# Tuning a nanobody against a DUF427 protein

The target is a DUF427 domain-containing protein from Actinomycetes.

Target sequence: MDALRSHRHVRIELDDVLLAETECPVLLFETGLPTRYYIDRTDIDFSHLKPSPTQTICPYKGITSGYWSVEIGERLHPDLAWTYRHPTISVVEIAGMVAFYNEKLDIYVDQALLSRPSTHFG

Starting nanobody, numbered sequentially along the chain: EVQLVESGGGVVQPGGSLRLSCVASRIIFSIRWMAWYRQTPGNQRDWLATIQNSGKTFYADSVKGRFTVSRDNAKNTVYLQMNSLRPEDTALYYCRDAHTGYWGQGTLVTVSS

Predicted complex (target, then binder):
Amino acid sequence: MDALRSHRHVRIELDDVLLAETECPVLLFETGLPTRYYIDRTDIDFSHLKPSPTQTICPYKGITSGYWSVEIGERLHPDLAWTYRHPTISVVEIAGMVAFYNEKLDIYVDQALLSRPSTHFG
Amino acid sequence: EVQLVESGGGVVQPGGSLRLSCVASRIIFSIRWMAWYRQTPGNQRDWLATIQNSGKTFYADSVKGRFTVSRDNAKNTVYLQMNSLRPEDTALYYCRDAHTGYWGQGTLVTVSS
Repeated sequence: MDALRSHRHVRIELDDVLLAETECPVLLFETGLPTRYYIDRTDIDFSHLKPSPTQTICPYKGITSGYWSVEIGERLHPDLAWTYRHPTISVVEIAGMVAFYNEKLDIYVDQALLSRPSTHFG
Repeated sequence: EVQLVESGGGVVQPGGSLRLSCVASRIIFSIRWMAWYRQTPGNQRDWLATIQNSGKTFYADSVKGRFTVSRDNAKNTVYLQMNSLRPEDTALYYCRDAHTGYWGQGTLVTVSS
């Protein structure tokens, strides 16, 4: 598992709605998972993000301190984003940043739309 | 519903400049992220620039240094200043309300000698 601070341009959309846009993502590389793009909260449009009580535990990253569902119009997309306020020391770079499930939304990296990965999560 | 009206398109020679405007209505403009896209026939719309409600801006590499996005919250207007125009900039230009994903009708820019 490796965290990389990057200058890549990342834009995240769902249903043609822009949720996040940054040039300072942290890329998290994890065995068996797609690359996750962690985004500073100042680069996220929280007006579509609704807090969720969901919590998950990762032996390598720690316990999530927050989840958000995405609401667009009358449609609610459950539990699409998460954060670790207190991640394990090996990935301290992601502390307080927000990641989105690649499997369920559109992620553009340097203007190229990423293929949605196939995982047991979605 | 959101209404977006682009204007300022026209015909210009290579190396010239144009300023596009997009007037938004039926939104709380000051909290919105606004973006510019362009489209040529038979192609998908290409993202060009975003301006966040904070004033922070992002640009596609193809226009960085030549195009500037700005906003005037008092006029509910986002602008695209286009300098050093090239024939490949010929397209229909759209503004977009990133909050709802709604598009304007577009304004045509033609760059030809």

Nothing here is measured: every structure and every outcome is a computed prediction.

## Design 1: W33->R and H99->Y

Our calculations indicate that W33->R and H99->Y together disfavor complex formation, compared with the starting nanobody, our first reference. In that reference, W33 in CDR1 rests against target L18, A20, D43, I44 and D45, while H99 in CDR3 hydrogen-bonds to target S47 and H48. The variant finds no reliable binding position. Trading tryptophan's broad ring for a flexible, charged chain is a plausible cause, but this design cannot separate the two mutations.

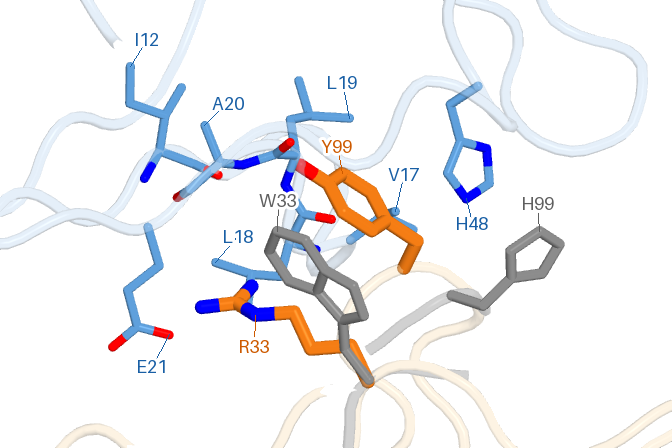
W33->R and H99->Y laid onto the reference pose near target L18, A20, E21 and H48, with old side chains gray, new ones orange and target residues blue. Only one of the repeated predictions is pictured each time, with dashes for its possible hydrogen bonds; the text goes by what most predictions agree on, which may be fewer bonds.

## Design 2: A98->M and T100->W

With A98->M and T100->W, both in CDR3, engagement with the target likely remains steady. The reference's A98 leans on target L18 and pairs with it through a backbone hydrogen bond, while T100 only grazes target V17. The bulkier variant cannot be placed with confidence, so the contacts offer no explanation for the tie. The reference stays.

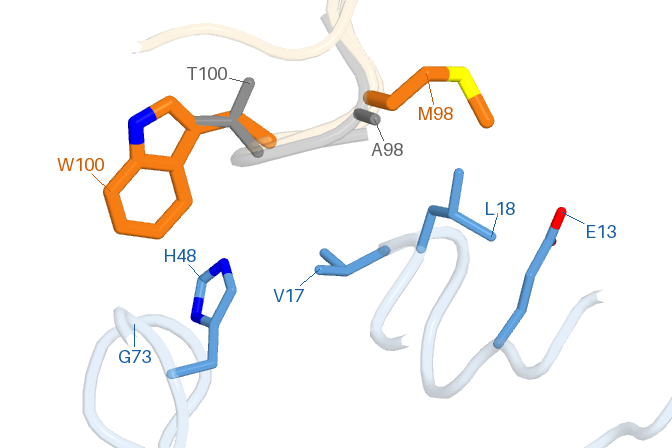
A98->M and T100->W, with target E13, V17, L18 and H48.

## Design 3: S54->N and H99->Y

As far as binding the target goes, combining S54->N and H99->Y is predicted to be beneficial. Position 54, in CDR2, makes no lasting contact with either side chain. At 99, tyrosine gives up histidine's hydrogen bond to target S47 but lies against both S47 and H48, keeping the backbone hydrogen bond to H48. The larger ring may cover this patch better, though the gain belongs to the pair. Both mutations enter the reference.

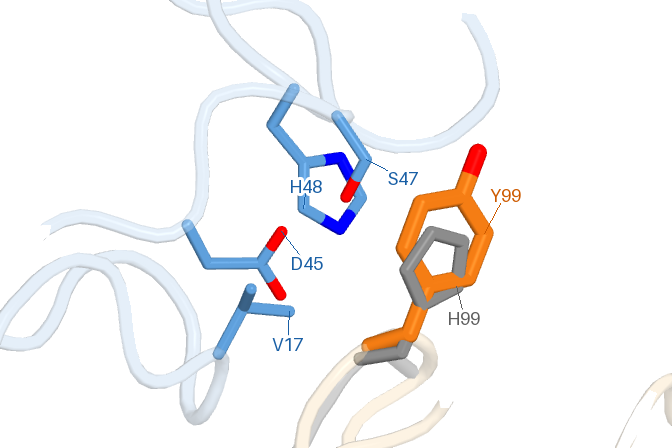
H99->Y, with target V17, D45, S47 and H48.

## Design 4: I28->D

Our calculations indicate that I28->D strongly favors complex formation. Neither isoleucine nor aspartate at this CDR1 position has a steady contact with the target. Elsewhere, the backbone of binder D61 gains a hydrogen bond to target Q111, which hardly accounts for so large a gain. A charged side chain may suit this spot on the loop better than a greasy one, but that is speculation. D28 joins the reference.

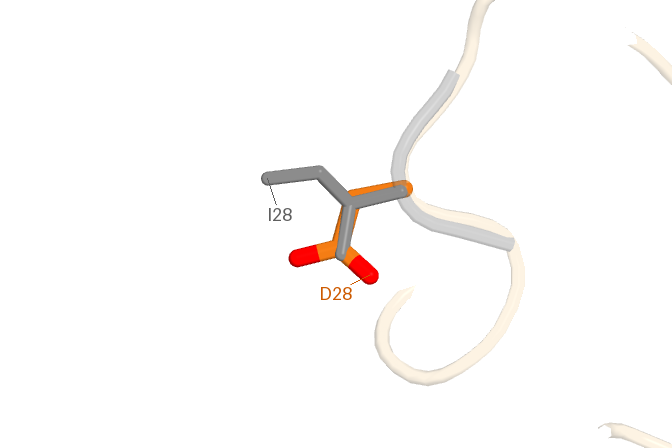
I28->D, with no target residue close enough to be drawn.

## Design 5: W33->Y

The W33->Y variant's engagement with the target likely fades sharply. Tryptophan reaches from the nonpolar L18 and A20 on a target strand to the target's D43–D45 loop, and with tyrosine no dependable pose emerges. Being aromatic is apparently not enough: a single ring may be too small to span both parts of the surface. W33 stays.

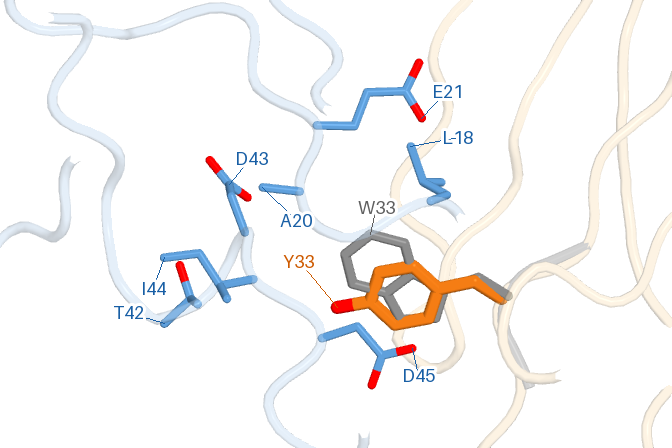
W33->Y, with target L18, A20, E21 and T42 through D45.

## Design 6: W33->Y and G101->Y

For binding the target, W33->Y with G101->Y is predicted to be highly detrimental. G101, in CDR3, only brushes target D16 and V17 in the reference, and the variant again lacks a trustworthy pose. Since W33->Y alone does similar damage, we learn only that a tyrosine at 101 does not rescue it. Neither mutation is kept.

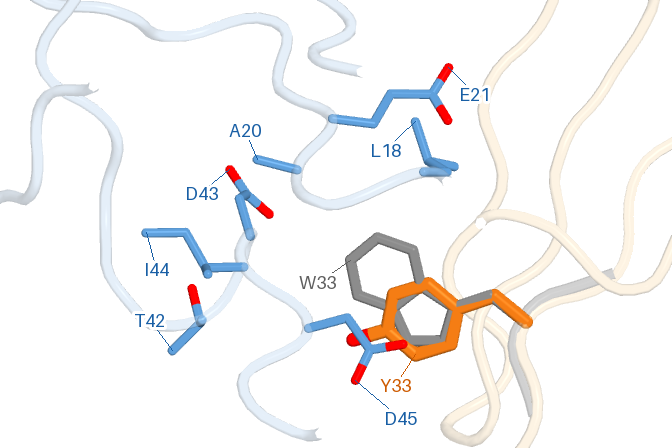
W33->Y laid onto the reference pose, with target L18, A20, E21 and T42 through D45.

## Design 7: Y99->H

Our calculations indicate that Y99->H disfavors complex formation. The restored histidine hydrogen-bonds to target S47 and H48 and still sits against H48, but loses tyrosine's packing on S47. Extra hydrogen bonds need not help, since polar groups must give up water to make them. With N54 unchanged, this reversal suggests that tyrosine contributed to the gain in design 3. Y99 stays.

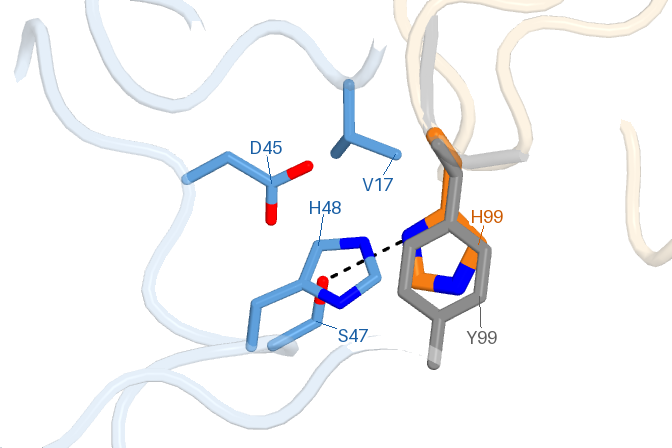
Y99->H, with target V17, D45, S47 and H48.

## Design 8: F58->Y

With F58->Y, engagement with the target likely drops steeply. F58, in CDR2, lies across target E21, T22 and E23, where a nonpolar ring can rest on the carbon portions of polar side chains. Tyrosine adds only a hydroxyl, yet the binder no longer settles into a convincing position. The site may accommodate a polar ring tip poorly, and the reference keeps F58.

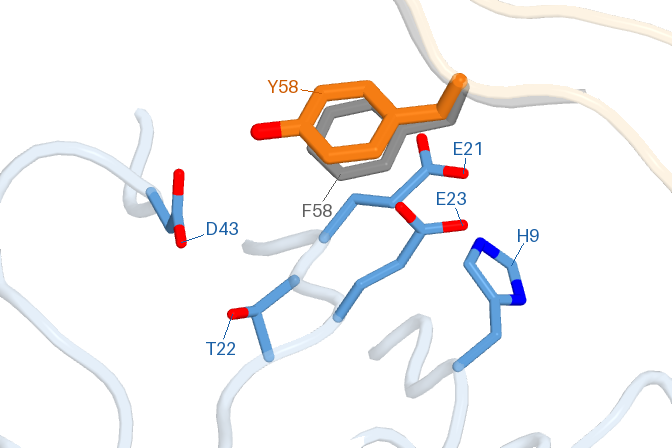
F58->Y laid onto the reference pose, with target H9, E21, T22, E23 and D43.

## Design 9: Y99->R

As far as binding goes, Y99->R is predicted to be neutral. Arginine preserves the packing on target S47 and H48 and the backbone bond to H48, and adds a hydrogen bond to S47 and a salt bridge with target D45. Meanwhile, binder R96 loses a salt bridge it makes with target D16 in the reference. The gains and the loss may cancel, and Y99 is retained.

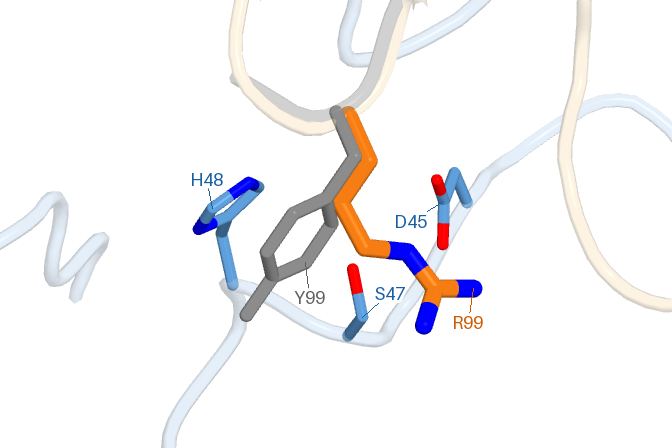
Y99->R, with target D45, S47 and H48.

## Design 10: F58->R

Our calculations indicate that F58->R strongly disfavors complex formation. A positive charge might seem a natural partner for target E21 and E23, but the binder adopts a different pose, in which R58 lies against target L18 instead. Phenylalanine's flat, nonpolar face appears to matter more here than charge matching. The reference is unchanged.

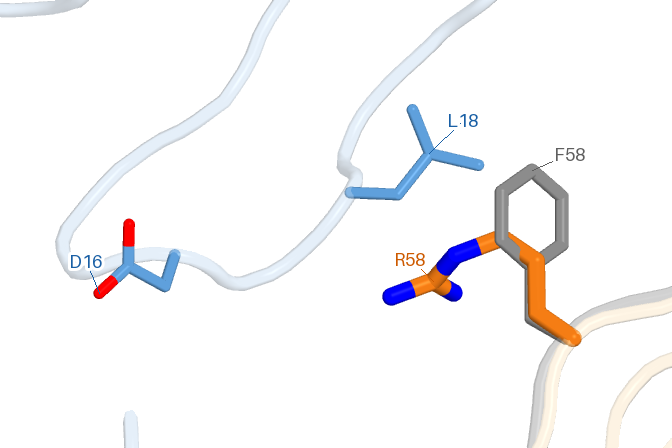
F58->R, with the old binder laid onto the new pose beside target D16 and L18.

## Design 11: W33->Y and Y99->S

With W33->Y and Y99->S, engagement with the target likely falls a long way. Y33 still reaches target L18 and D45 but loses A20, D43 and I44, consistent with a ring too small for the site. S99 keeps the backbone bond to target H48 and trades tyrosine's packing for a hydrogen bond to D45. Binder R96 also loses its salt bridge with target D16. W33->Y is harmful enough alone that serine's share is unclear, and both mutations are dropped.

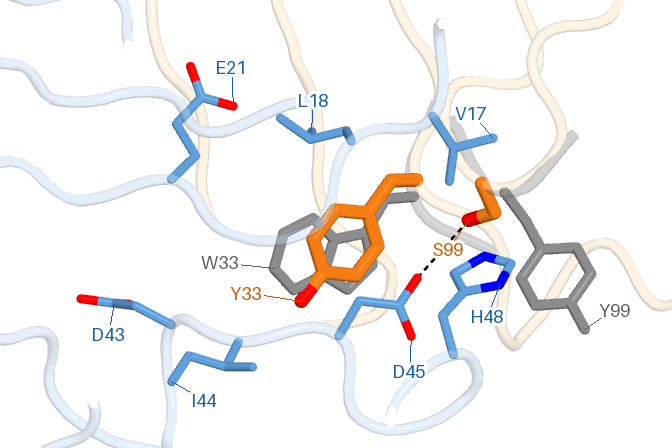
W33->Y and Y99->S, with target V17, L18, E21, D43, I44, D45 and H48.

## Design 12: A98->R

For binding the target, A98->R is predicted to be beneficial. Arginine keeps alanine's packing and backbone pairing with target L18, then reaches farther to form a salt bridge with target E13 and a hydrogen bond to the backbone of target D16.

There are costs. R98 sits near the like-charged target R11, and binder R96 gives up its own salt bridge with E13. Binder W47 also loses contact with R11, and binder D61 loses its bond to target Q111. The gain may come from dividing the work, with R98 serving E13 and R96 serving D16. R98 enters the reference.

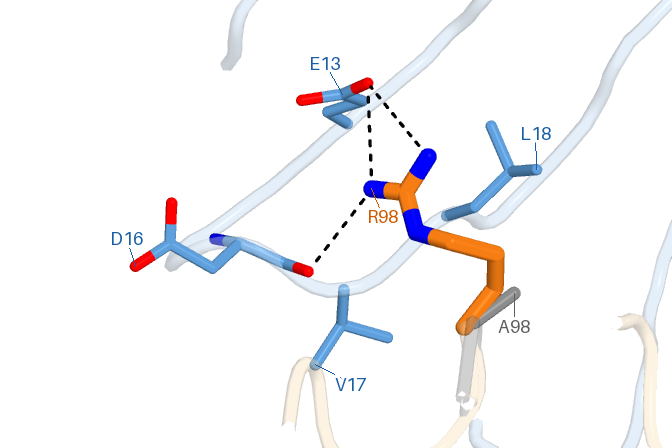
A98->R, with target E13, D16, V17 and L18.

## Design 13: Y99->V

Our calculations indicate that Y99->V strongly disfavors complex formation. Tyrosine's contacts with target S47 and H48 give way to a model with no reliable placement. Valine is nonpolar and branches right next to the backbone, so it may fit this polar patch badly or hinder the backbone bond to H48. Without a pose, neither idea can be checked. Y99 stays.

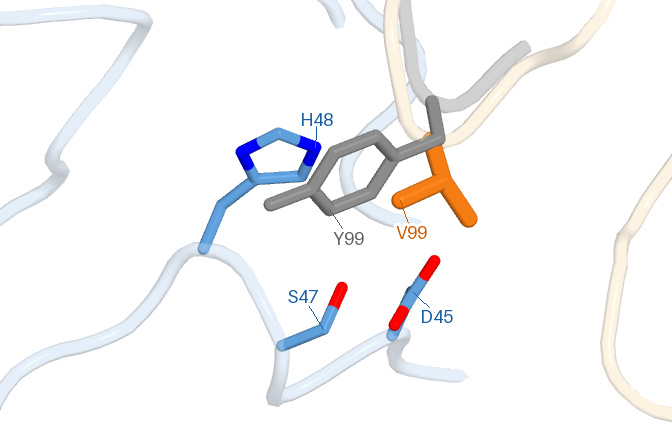
Y99->V, with target D45, S47 and H48.

## Design 14: R98->H

The R98->H variant's engagement with the target likely weakens greatly. Histidine holds on to target L18 through both packing and backbone pairing, and binder W47 regains its contact with target R11. However, the salt bridge to target E13 and the bond to the target's D16 backbone disappear. Shorter and mostly uncharged, histidine seems unable to stand in for arginine, which is kept.

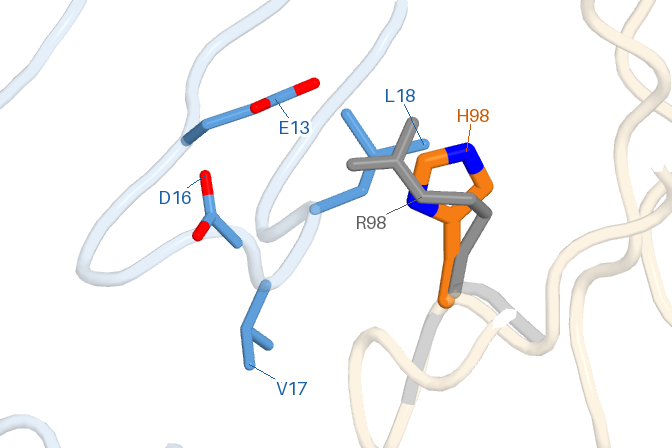
R98->H, with target E13, D16, V17 and L18.

## Design 15: R96->N

Where binding is concerned, R96->N is predicted to be highly detrimental. In the reference, this CDR3 arginine forms a salt bridge with target D16. Asparagine has neither the charge nor the reach for that, and the variant has no credible pose. R96 therefore appears to remain important even with R98 nearby, and it stays.

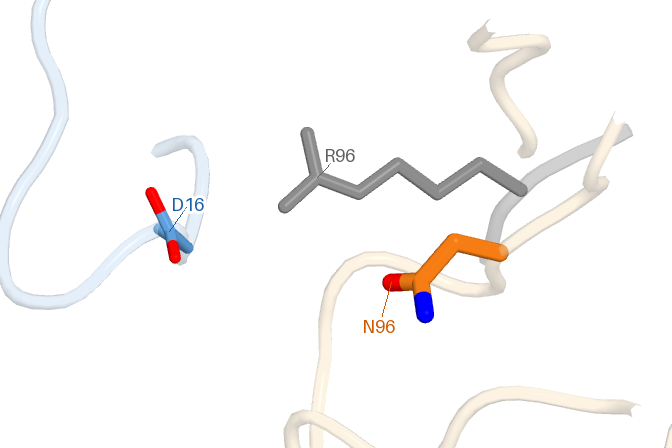
R96->N, with target D16.

## Design 16: F58->Y

Our calculations indicate that F58->Y, now in the reference carrying R98, strongly disfavors complex formation. This time there is a pose to read. Tyrosine keeps phenylalanine's packing on target H9, E21, T22 and E23, and adds hydrogen bonds to the target's E21 backbone and D43. These contacts do not explain the loss, though the outcome agrees with design 8. F58 remains.

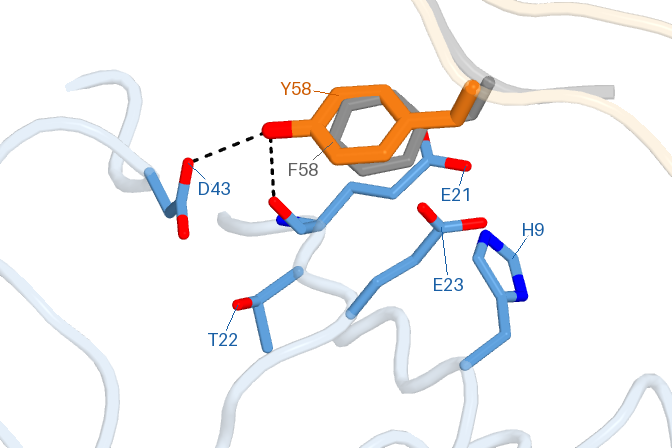
F58->Y, with target H9, E21, T22, E23 and D43.

## Design 17: Y99->S

With Y99->S alone, engagement with the target likely holds steady. Serine loses tyrosine's packing on target S47 and H48 and the backbone bond to H48, and only skims target V17, D45 and H48. Those interactions thus look dispensable in this reference, and the trouble with valine probably goes beyond losing the ring. With no gain, Y99 stays.

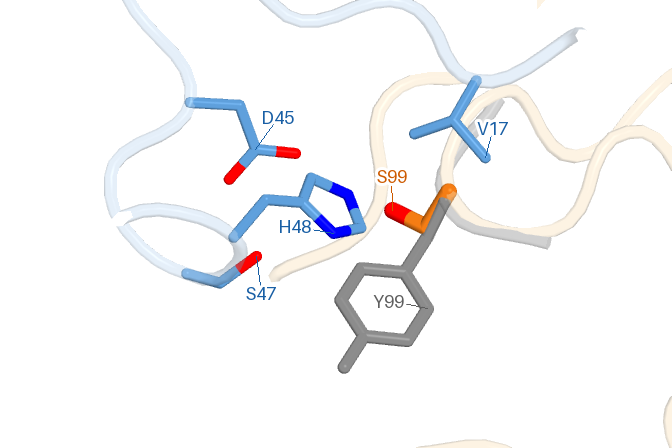
Y99->S, with target V17, D45, S47 and H48.

## Design 18: Y99->H

As far as binding the target goes, Y99->H is predicted to be neutral in the current reference. Histidine again replaces packing on target S47 with hydrogen bonds to S47 and H48, just as in design 7, where it fared worse. The local contacts do not explain the difference, although R98 may make the binder less dependent on position 99. The reference is unchanged.

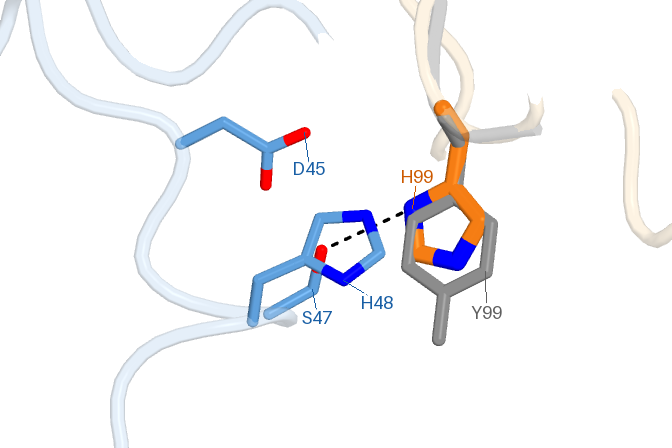
Y99->H, with target D45, S47 and H48.

## What this target wants from a binder

The best overall is design 12, which carries I28->D, S54->N, A98->R and H99->Y. It is predicted to bind far better than the starting nanobody, with moderate confidence in the modelled interface.

Final sequence: EVQLVESGGGVVQPGGSLRLSCVASRIDFSIRWMAWYRQTPGNQRDWLATIQNNGKTFYADSVKGRFTVSRDNAKNTVYLQMNSLRPEDTALYYCRDRYTGYWGQGTLVTVSS

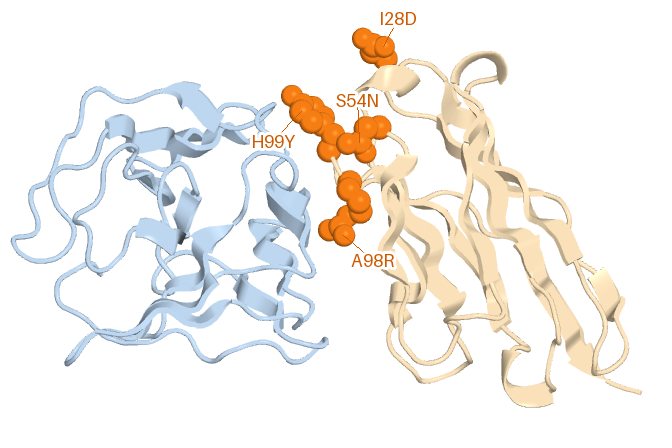
The whole final complex, with the target pale blue, the binder pale orange and the side chains that differ from the start as orange spheres.

The predictions favor two specific aromatic residues on the binder: tryptophan at 33, spanning target L18, A20 and D43 through D45, and phenylalanine at 58, lying across target H9 and E21 through E23. They also favor arginines at 96 and 98, which pair with target D16 and E13 respectively, while the backbone at 98 bonds to target L18.

Binder W47 rests on target H9 and Q111, T50 hydrogen-bonds to target E21, and K56 forms a salt bridge with target D43, but none of these was varied. Away from the interface, aspartate is strongly favored over isoleucine at 28 for unclear reasons, while N54 was never assessed alone.

Binder position 99, beside target S47 and H48, is more forgiving. Tyrosine is a sound choice, arginine and serine each match it where tried alone, and histidine matches it once R98 is present.

The predictions argue against valine at 99, tyrosine at 33, tyrosine or arginine at 58, asparagine at 96 and histidine at 98. They also caution against choosing a side chain simply because it adds hydrogen bonds or offers an opposite charge.